# A minibinder on the strands of a single-stranded DNA-binding protein

The surface this binder covers is made mostly of beta strands, with tyrosines, threonines and a tryptophan set among charged side chains. It belongs to a single-stranded DNA-binding protein from Selenomonas. Nothing here was measured in an experiment: structures and binding effects alike are computed.

Target sequence: MNVVSLSGRVAQEIKLYKTSNDNHVITINLAVKSDYFKEGEEPKTEFIPVTVWGKLAENCAAHLVKGQLIEIEGRLQRRSYEKDGERCYVTDAIAEKVHFLSKPARKEEASDDKGSKKSKAKKSA

Starting binder, a helical protein of 85 residues: GLEEMREDEQRVMGIVVVFATQPGKFTAKDMRLAIRLYPRIRRAARARGEPQEAEELLDEMRNIMRMNGVPESRAERFVNLLKAQ

Here is the predicted structure of the unmutated complex.
Amino acid sequence: MNVVSLSGRVAQEIKLYKTSNDNHVITINLAVKSDYFKEGEEPKTEFIPVTVWGKLAENCAAHLVKGQLIEIEGRLQRRSYEKDGERCYVTDAIAEKVHFLSKPARKEEASDDKGSKKSKAKKSA
Amino acid sequence: GLEEMREDEQRVMGIVVVFATQPGKFTAKDMRLAIRLYPRIRRAARARGEPQEAEELLDEMRNIMRMNGVPESRAERFVNLLKAQ
């Protein structure tokens, strides 16, 4: 079983890319705050790259904005490079599902006195 | 929101994502396509009077590669190969 779940905010603008095989792809730079912190320290933010492929990538590019809170569910992928005769390893997250957890800040501190207008029924025969 | 990119730019950046995140699936065909596309992008940007757009695309490639953990030397070799075309 290879499953990962991450929650965080989109740190950078999303741009839709297309491979040589016409497969769509995006990279999300996901800002994830640590659940743990040491006394006297701020919780750390980790920037975790998340790759999204195909139709899901198109949908994310059409709807995600910088600062959006999301949750991804997917899998981990390991890859490696050689650098100066030394093998280096990188672990990536590949999203299979993306859930939009919050909209851009819309919360009014004051109540909307105009809310009653919106509940007004327009048509009664 | 969705940021619209020109087709060639969108394509070369997709090749960069494969290079950065799926090195085992990156092929000579992918590299040949990137080598063909970048000079075309550069020429079109110059023809529009916006030569900096081609440099900005290289910076986006660097950003994608850096974000995905590609060593700087490897990322620069990739970028320099495209620039040399």

Each round edits the working design, meaning the best binder so far, and is judged against it. Edits always refer to binder residues.

## The binder's helices against the strands

Round 1. Suppose the starting binder acquires I35R+I64N. Which way would binding move?

Prediction: upward, most likely. In helix 3, I64 rests against the target's Y17, whereas N64 hydrogen-bonds to the target's T27. An amide suits a threonine hydroxyl, which may explain the gain, but the edits are not tested separately. Position 35, in helix 2, has no lasting target contact either way. Binder residues L2, E3 and M5 also lose contacts, including an unfavorable approach of E3 to the target's E13. Both edits are carried forward.

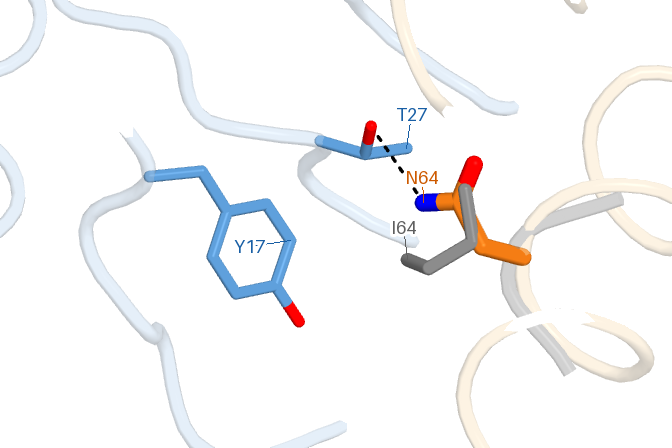
I64N beside target Y17 and T27, with the old side chain in gray, the new one in orange and target residues in blue. Dashes in these pictures mark polar contacts in a single prediction; only those that persist from model to model count as bonds in the text.

Round 2. Does the binder attach better after A20D?

Prediction: no, it attaches far less well. A20, in helix 1, hydrogen-bonds through its backbone to the target's R79 and Y81. With aspartate, the binder cannot be placed reliably. A backbone held this close probably leaves little room for a larger, charged side chain. A20 stays.

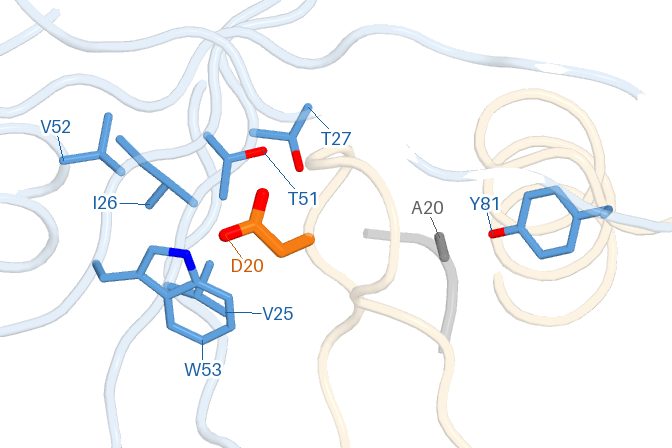
A20D laid onto the earlier design's pose, near target V25, T27, T51, W53 and Y81.

Round 3. We need a binder at least as good as the working design. Does Q10A+R11M clear that bar?

Prediction: no, it falls far short. In helix 1, Q10 hydrogen-bonds to the backbone of target L16 and lies against target Y17 and K18. Alanine retains only the backbone-to-backbone bond with K18. R11 forms a salt bridge with target D22 and a hydrogen bond to the backbone of target T19, while methionine merely leans on that T19 and K18. The lost polar bonds probably outweigh any relief from removing a positive charge beside the target's K18. Neither edit is kept.

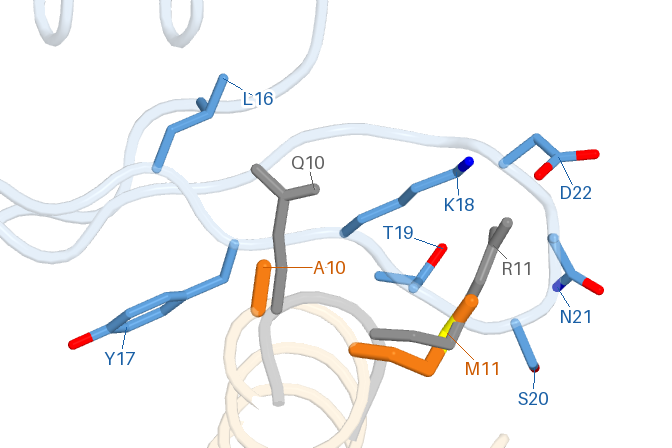
Q10A+R11M along the target stretch from L16 to D22.

## Helix 3 and the neighborhood of target Y81

Round 4. Does R74K leave the target more firmly bound?

Prediction: no, less firmly. R74, in helix 4, lies against the target's Y81, which lysine only grazes. The charge is the same, so the difference may lie in arginine's reach or flat tip, though these contacts cannot settle it. R74 stays.

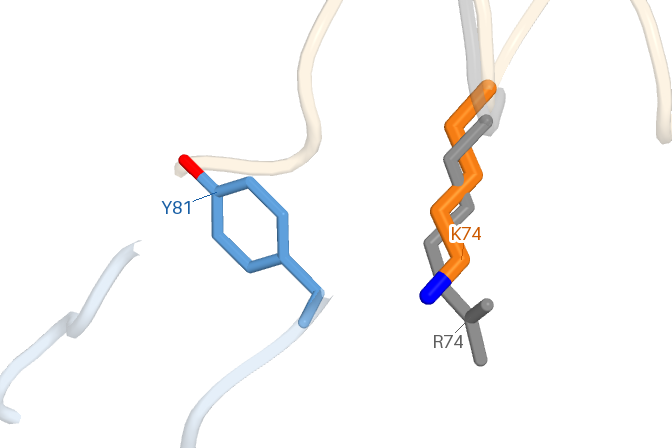
R74K next to target Y81.

Round 5. How does E9V+R66K change affinity for the target?

Prediction: it probably raises it. Neither position 9 in helix 1 nor position 66 in helix 3 holds a steady target contact, before or after. Binder V17 even loses its contact with target W53, so the contacts do not explain the gain. Both edits join the working design.

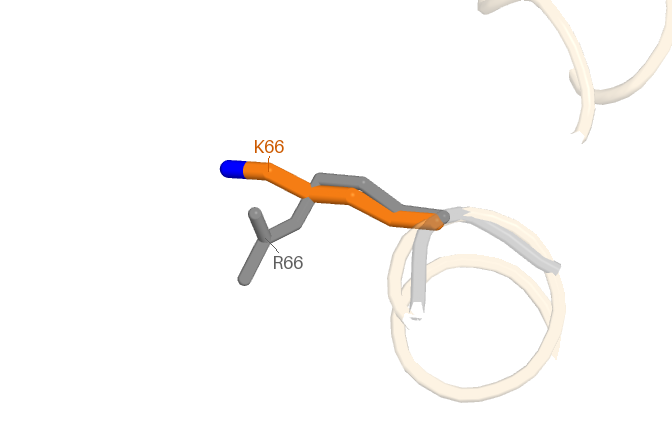
R66K, with no target residue close enough to be drawn.

Round 6. Which direction does binding move with V70T?

Prediction: sharply downward. V70, in the loop after helix 3, only brushes the target's Y81. Threonine is about the same size, with a hydroxyl replacing a methyl, yet the variant has no dependable modelled position on the target. So faint a contact does not account for that. V70 stays.

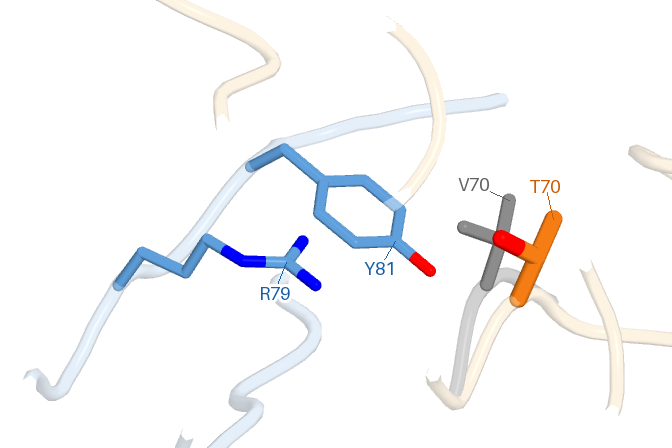
V70T near target R79 and Y81.

Round 7. If the working design takes on E60L+M67W, where would binding go?

Prediction: a long way down, most likely. In helix 3, E60 makes a salt bridge with target K15 and a hydrogen bond to target Y17. Leucine can do neither and scarcely reaches the tyrosine. W67 keeps methionine's contact with target N29 and adds target P49, but binder N64 loses its bond to target T27. The missing polar bonds are a plausible cause, although we cannot divide the blame between the edits. Both are dropped.

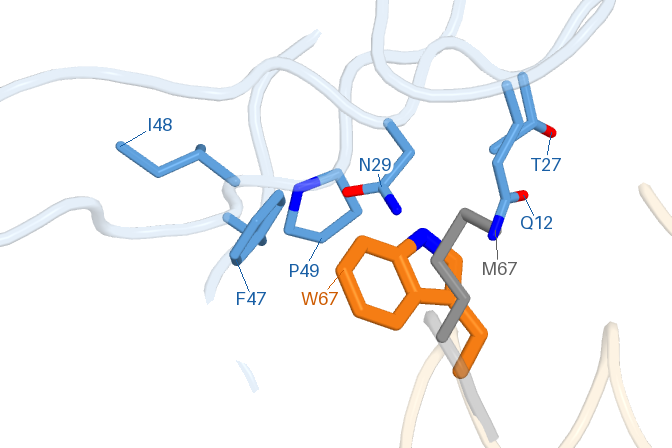
M67W near target T27, N29, F47 and P49.

Round 8. Is the target held better after P71G?

Prediction: no, much less well. P71, in the loop after helix 3, sits against the target's Y81 and K83. Glycine trades these contacts for a backbone hydrogen bond to that Y81, which meanwhile loses touch with binder A20 and P23. Proline offers both nonpolar surface and stiffness, and a flexible glycine may unsettle this whole corner. P71 stays.

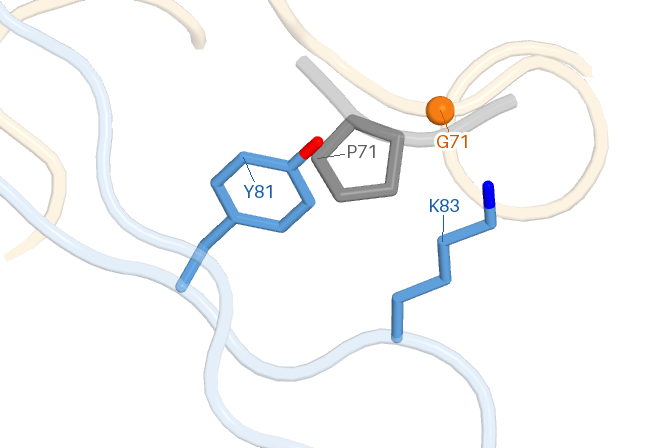
P71G beside target Y81 and K83.

Round 9. Is the N68F variant at least the equal of the working design?

Prediction: yes, and it surpasses it. N68, at the end of helix 3, contributes only a backbone hydrogen bond to target R79. Phenylalanine preserves that bond and settles against target T27, P49, V50, T51 and D92. Binder V17 gains contact with target T27 and W53, and binder T21 with target T51, although binder P23 leaves target Y81. The ring seems to fill a partly nonpolar patch that asparagine left uncovered. This single edit earns the credit and is carried forward.

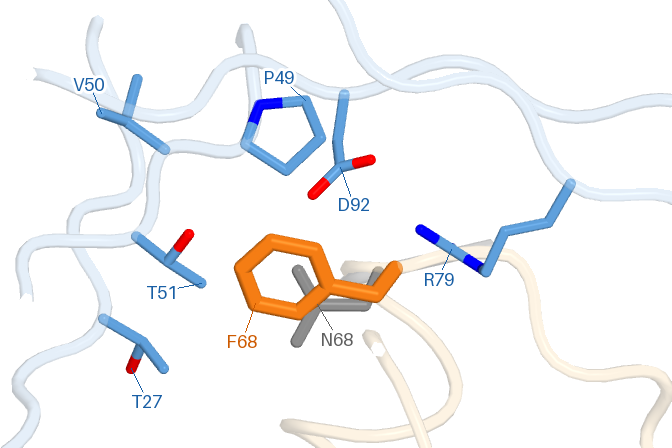
N68F among target T27, P49, V50, T51, R79 and D92.

## Target S20 and the far end of helix 3

Round 10. Would L33D give a firmer hold on the target?

Prediction: no, about as firm. L33, in helix 2, touches the target's S20, and aspartate hydrogen-bonds to it instead. A small serine in a loop can apparently accept either partner, perhaps because the new bond only replaces one with water. L33 stays.

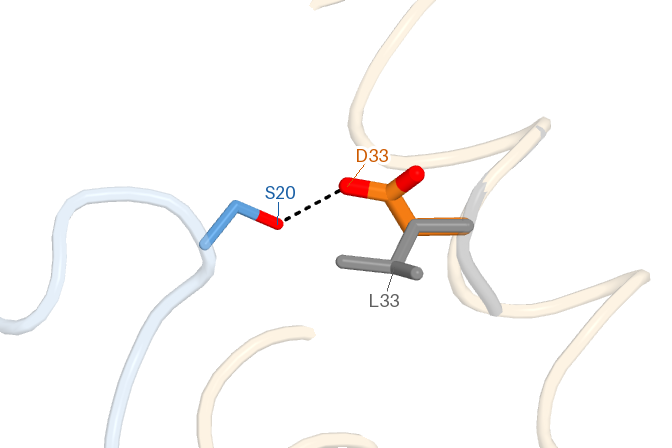
L33D beside target S20.

Round 11. What does I15A+V70T do to affinity?

Prediction: it probably leaves it unchanged. In helix 1, I15 skims target K18 and S20, and alanine loses even that. Binder Q10 also stops resting against that K18. T70 brushes target Y81 just as valine does. Recall the steep predicted loss with V70T in round 6: threonine is evidently not excluded here. F68 may now steady the region, but I15A is also new, so the reason is uncertain. Neither edit is adopted.

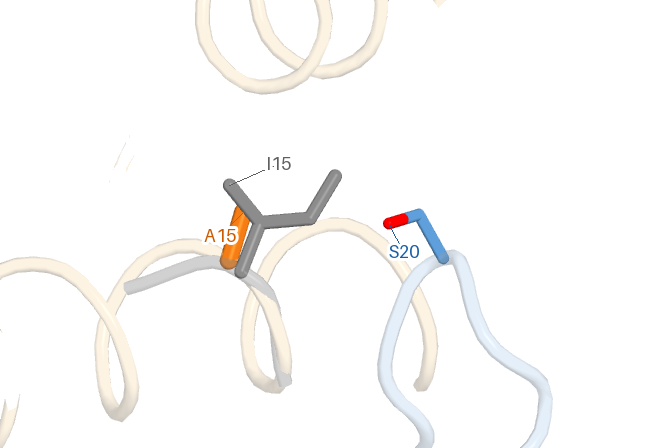
I15A near target S20.

Round 12. Which way does R74H send binding?

Prediction: nowhere; it stays about flat. Histidine replaces arginine's close contact with target Y81 by light touches on the target's Y81 and E82. Lysine loosened the same contact and fared worse, so that contact alone cannot explain both results. A flat side chain may matter, or the working design may have become more tolerant since round 4. R74 remains.

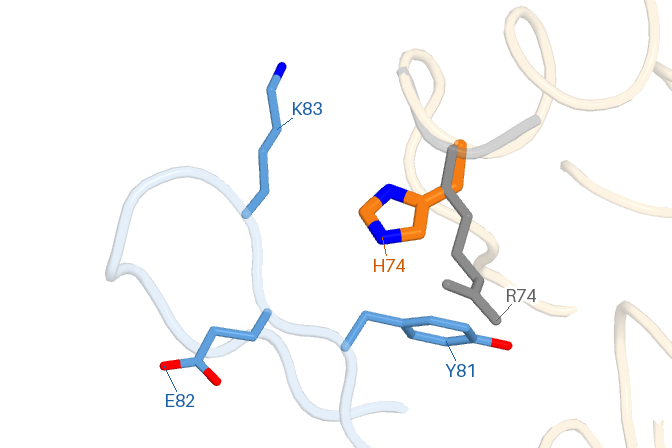
R74H near target Y81, E82 and K83.

Round 13. Imagine the working design with F68P+G69D. How would binding respond?

Prediction: most likely with a steep fall. F68 covers the patch around target P49 and T51, and G69, in the following loop, passes lightly by target R79, Y81 and V90. The variant yields no trustworthy pose. Proline removes the aromatic ring and can distort a helix, while aspartate adds bulk and charge where there was no side chain. Either could be responsible, and both are discarded.

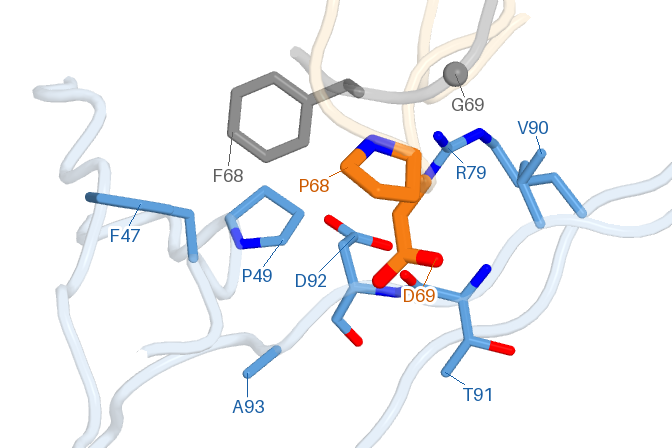
F68P+G69D laid onto the earlier design's pose, near target P49, R79, V90 and D92.

## Helix 1 and the target stretch from K15 to D22

Round 14. Does M13R+D30E make the binder attach better than before?

Prediction: no, far less well. M13, in helix 1, lies against target Y17. Arginine does too, but brings a positive charge close to target K15. In helix 2, E30 keeps the hydrogen bond that aspartate makes to target S20. Binder T21 loses target T51, while binder P23 and N64 gain contacts with target Y81 and Y17, respectively. Charge repulsion is the likeliest explanation, though M13R is not tested alone. The working design stands.

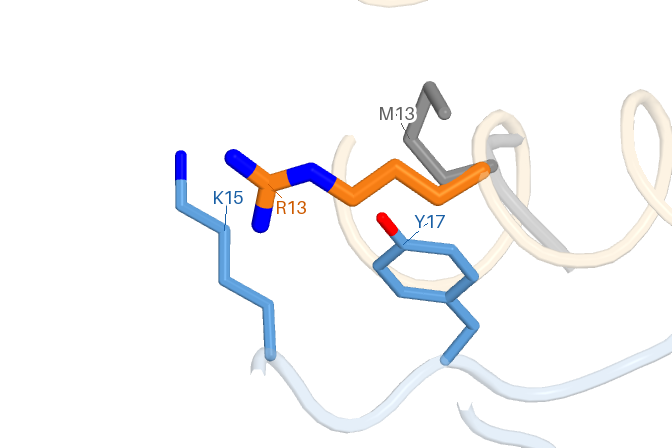
M13R beside target K15 and Y17.

Round 15. Does V12I+L81A measure up to the working design?

Prediction: yes, it roughly matches it. Binder positions 12, in helix 1, and 81, in helix 4, make no lasting contact with the target in either form. A level result fits these changes in nonpolar bulk away from the interface. Neither is taken up.

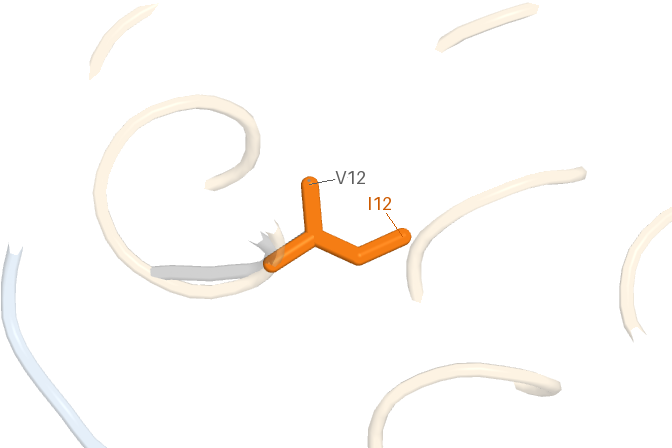
V12I, with no target residue near enough to be drawn.

Round 16. Is the target bound more tightly with R11K+V18S?

Prediction: no, far more loosely. Lysine keeps the charge of R11 but loses the salt bridge to target D22 and the bond to the backbone of target T19, leaving a glancing contact with target K18. Arginine's branched tip can bridge partners in a way that lysine's amine seldom does. Farther along helix 1, V18 rests on target T19, while serine only grazes target T19 and W53. Binder V17 loses that W53 too. Both edits may contribute, and neither is kept.

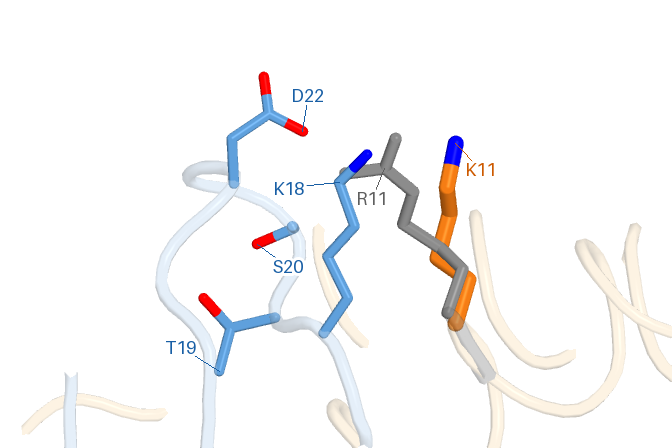
R11K near target K18, T19, S20 and D22.

Round 17. How is affinity affected by V18L+P23V?

Prediction: it probably drops. Leucine gives up valine's contact with target T19 and only skims target W53, which binder V17 again loses. In the loop after helix 1, V23 touches target R79 as proline does. Both smaller and larger replacements at position 18 lose the close fit to target T19, suggesting that valine's shape suits the spot, but neither is tested alone. Both edits are set aside.

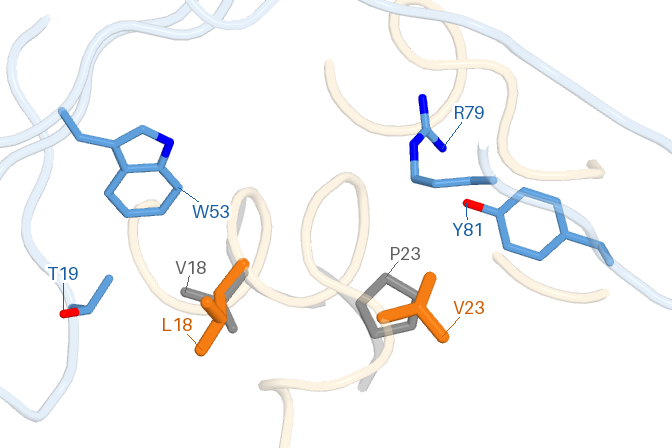
V18L+P23V with target T19, W53, R79 and Y81.

## What this target wants

The best design overall comes from round 9 and carries E9V+I35R+I64N+R66K+N68F. It is predicted to bind far better than the start, with a confidently modelled interface.

Final sequence: GLEEMREDVQRVMGIVVVFATQPGKFTAKDMRLARRLYPRIRRAARARGEPQEAEELLDEMRNNMKMFGVPESRAERFVNLLKAQ

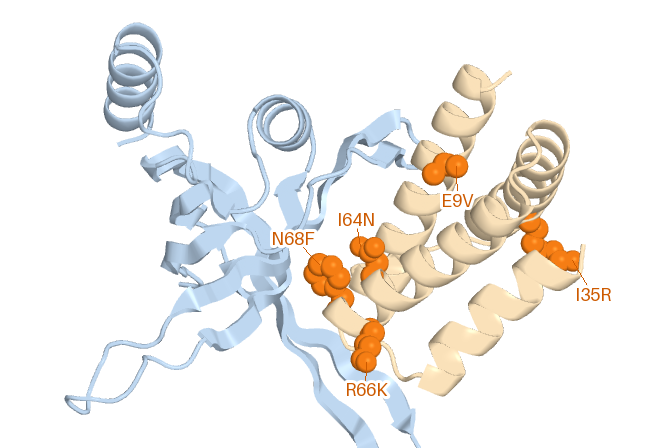
The final complex, with the target in pale blue, the binder in pale orange and side chains that differ from the start as orange spheres.

The predictions favor an aromatic ring at binder position 68, covering the target's T27, P49, V50 and T51. This is the only gain traced to a single edit. They also favor keeping a small A20 and a rigid P71 near target Y81, with arginine preferred over lysine at binder position 74.

On the evidence of paired edits, they favor well-matched polar partners: binder Q10 for the backbone of target L16, R11 for target T19 and D22, E60 for target K15 and Y17, and N64 for target T27. Nonpolar M13 and V17 cover target Y17, and compact V18 fits target T19. Binder positions 12, 15, 33 and 81 appear more forgiving, while tolerance at 70 depends on the rest of the design.

The predictions argue against aspartate at binder position 20, glycine at 71, proline and aspartate together at 68 and 69, a positive charge beside target K15, and giving up the salt bridges to target K15 and D22.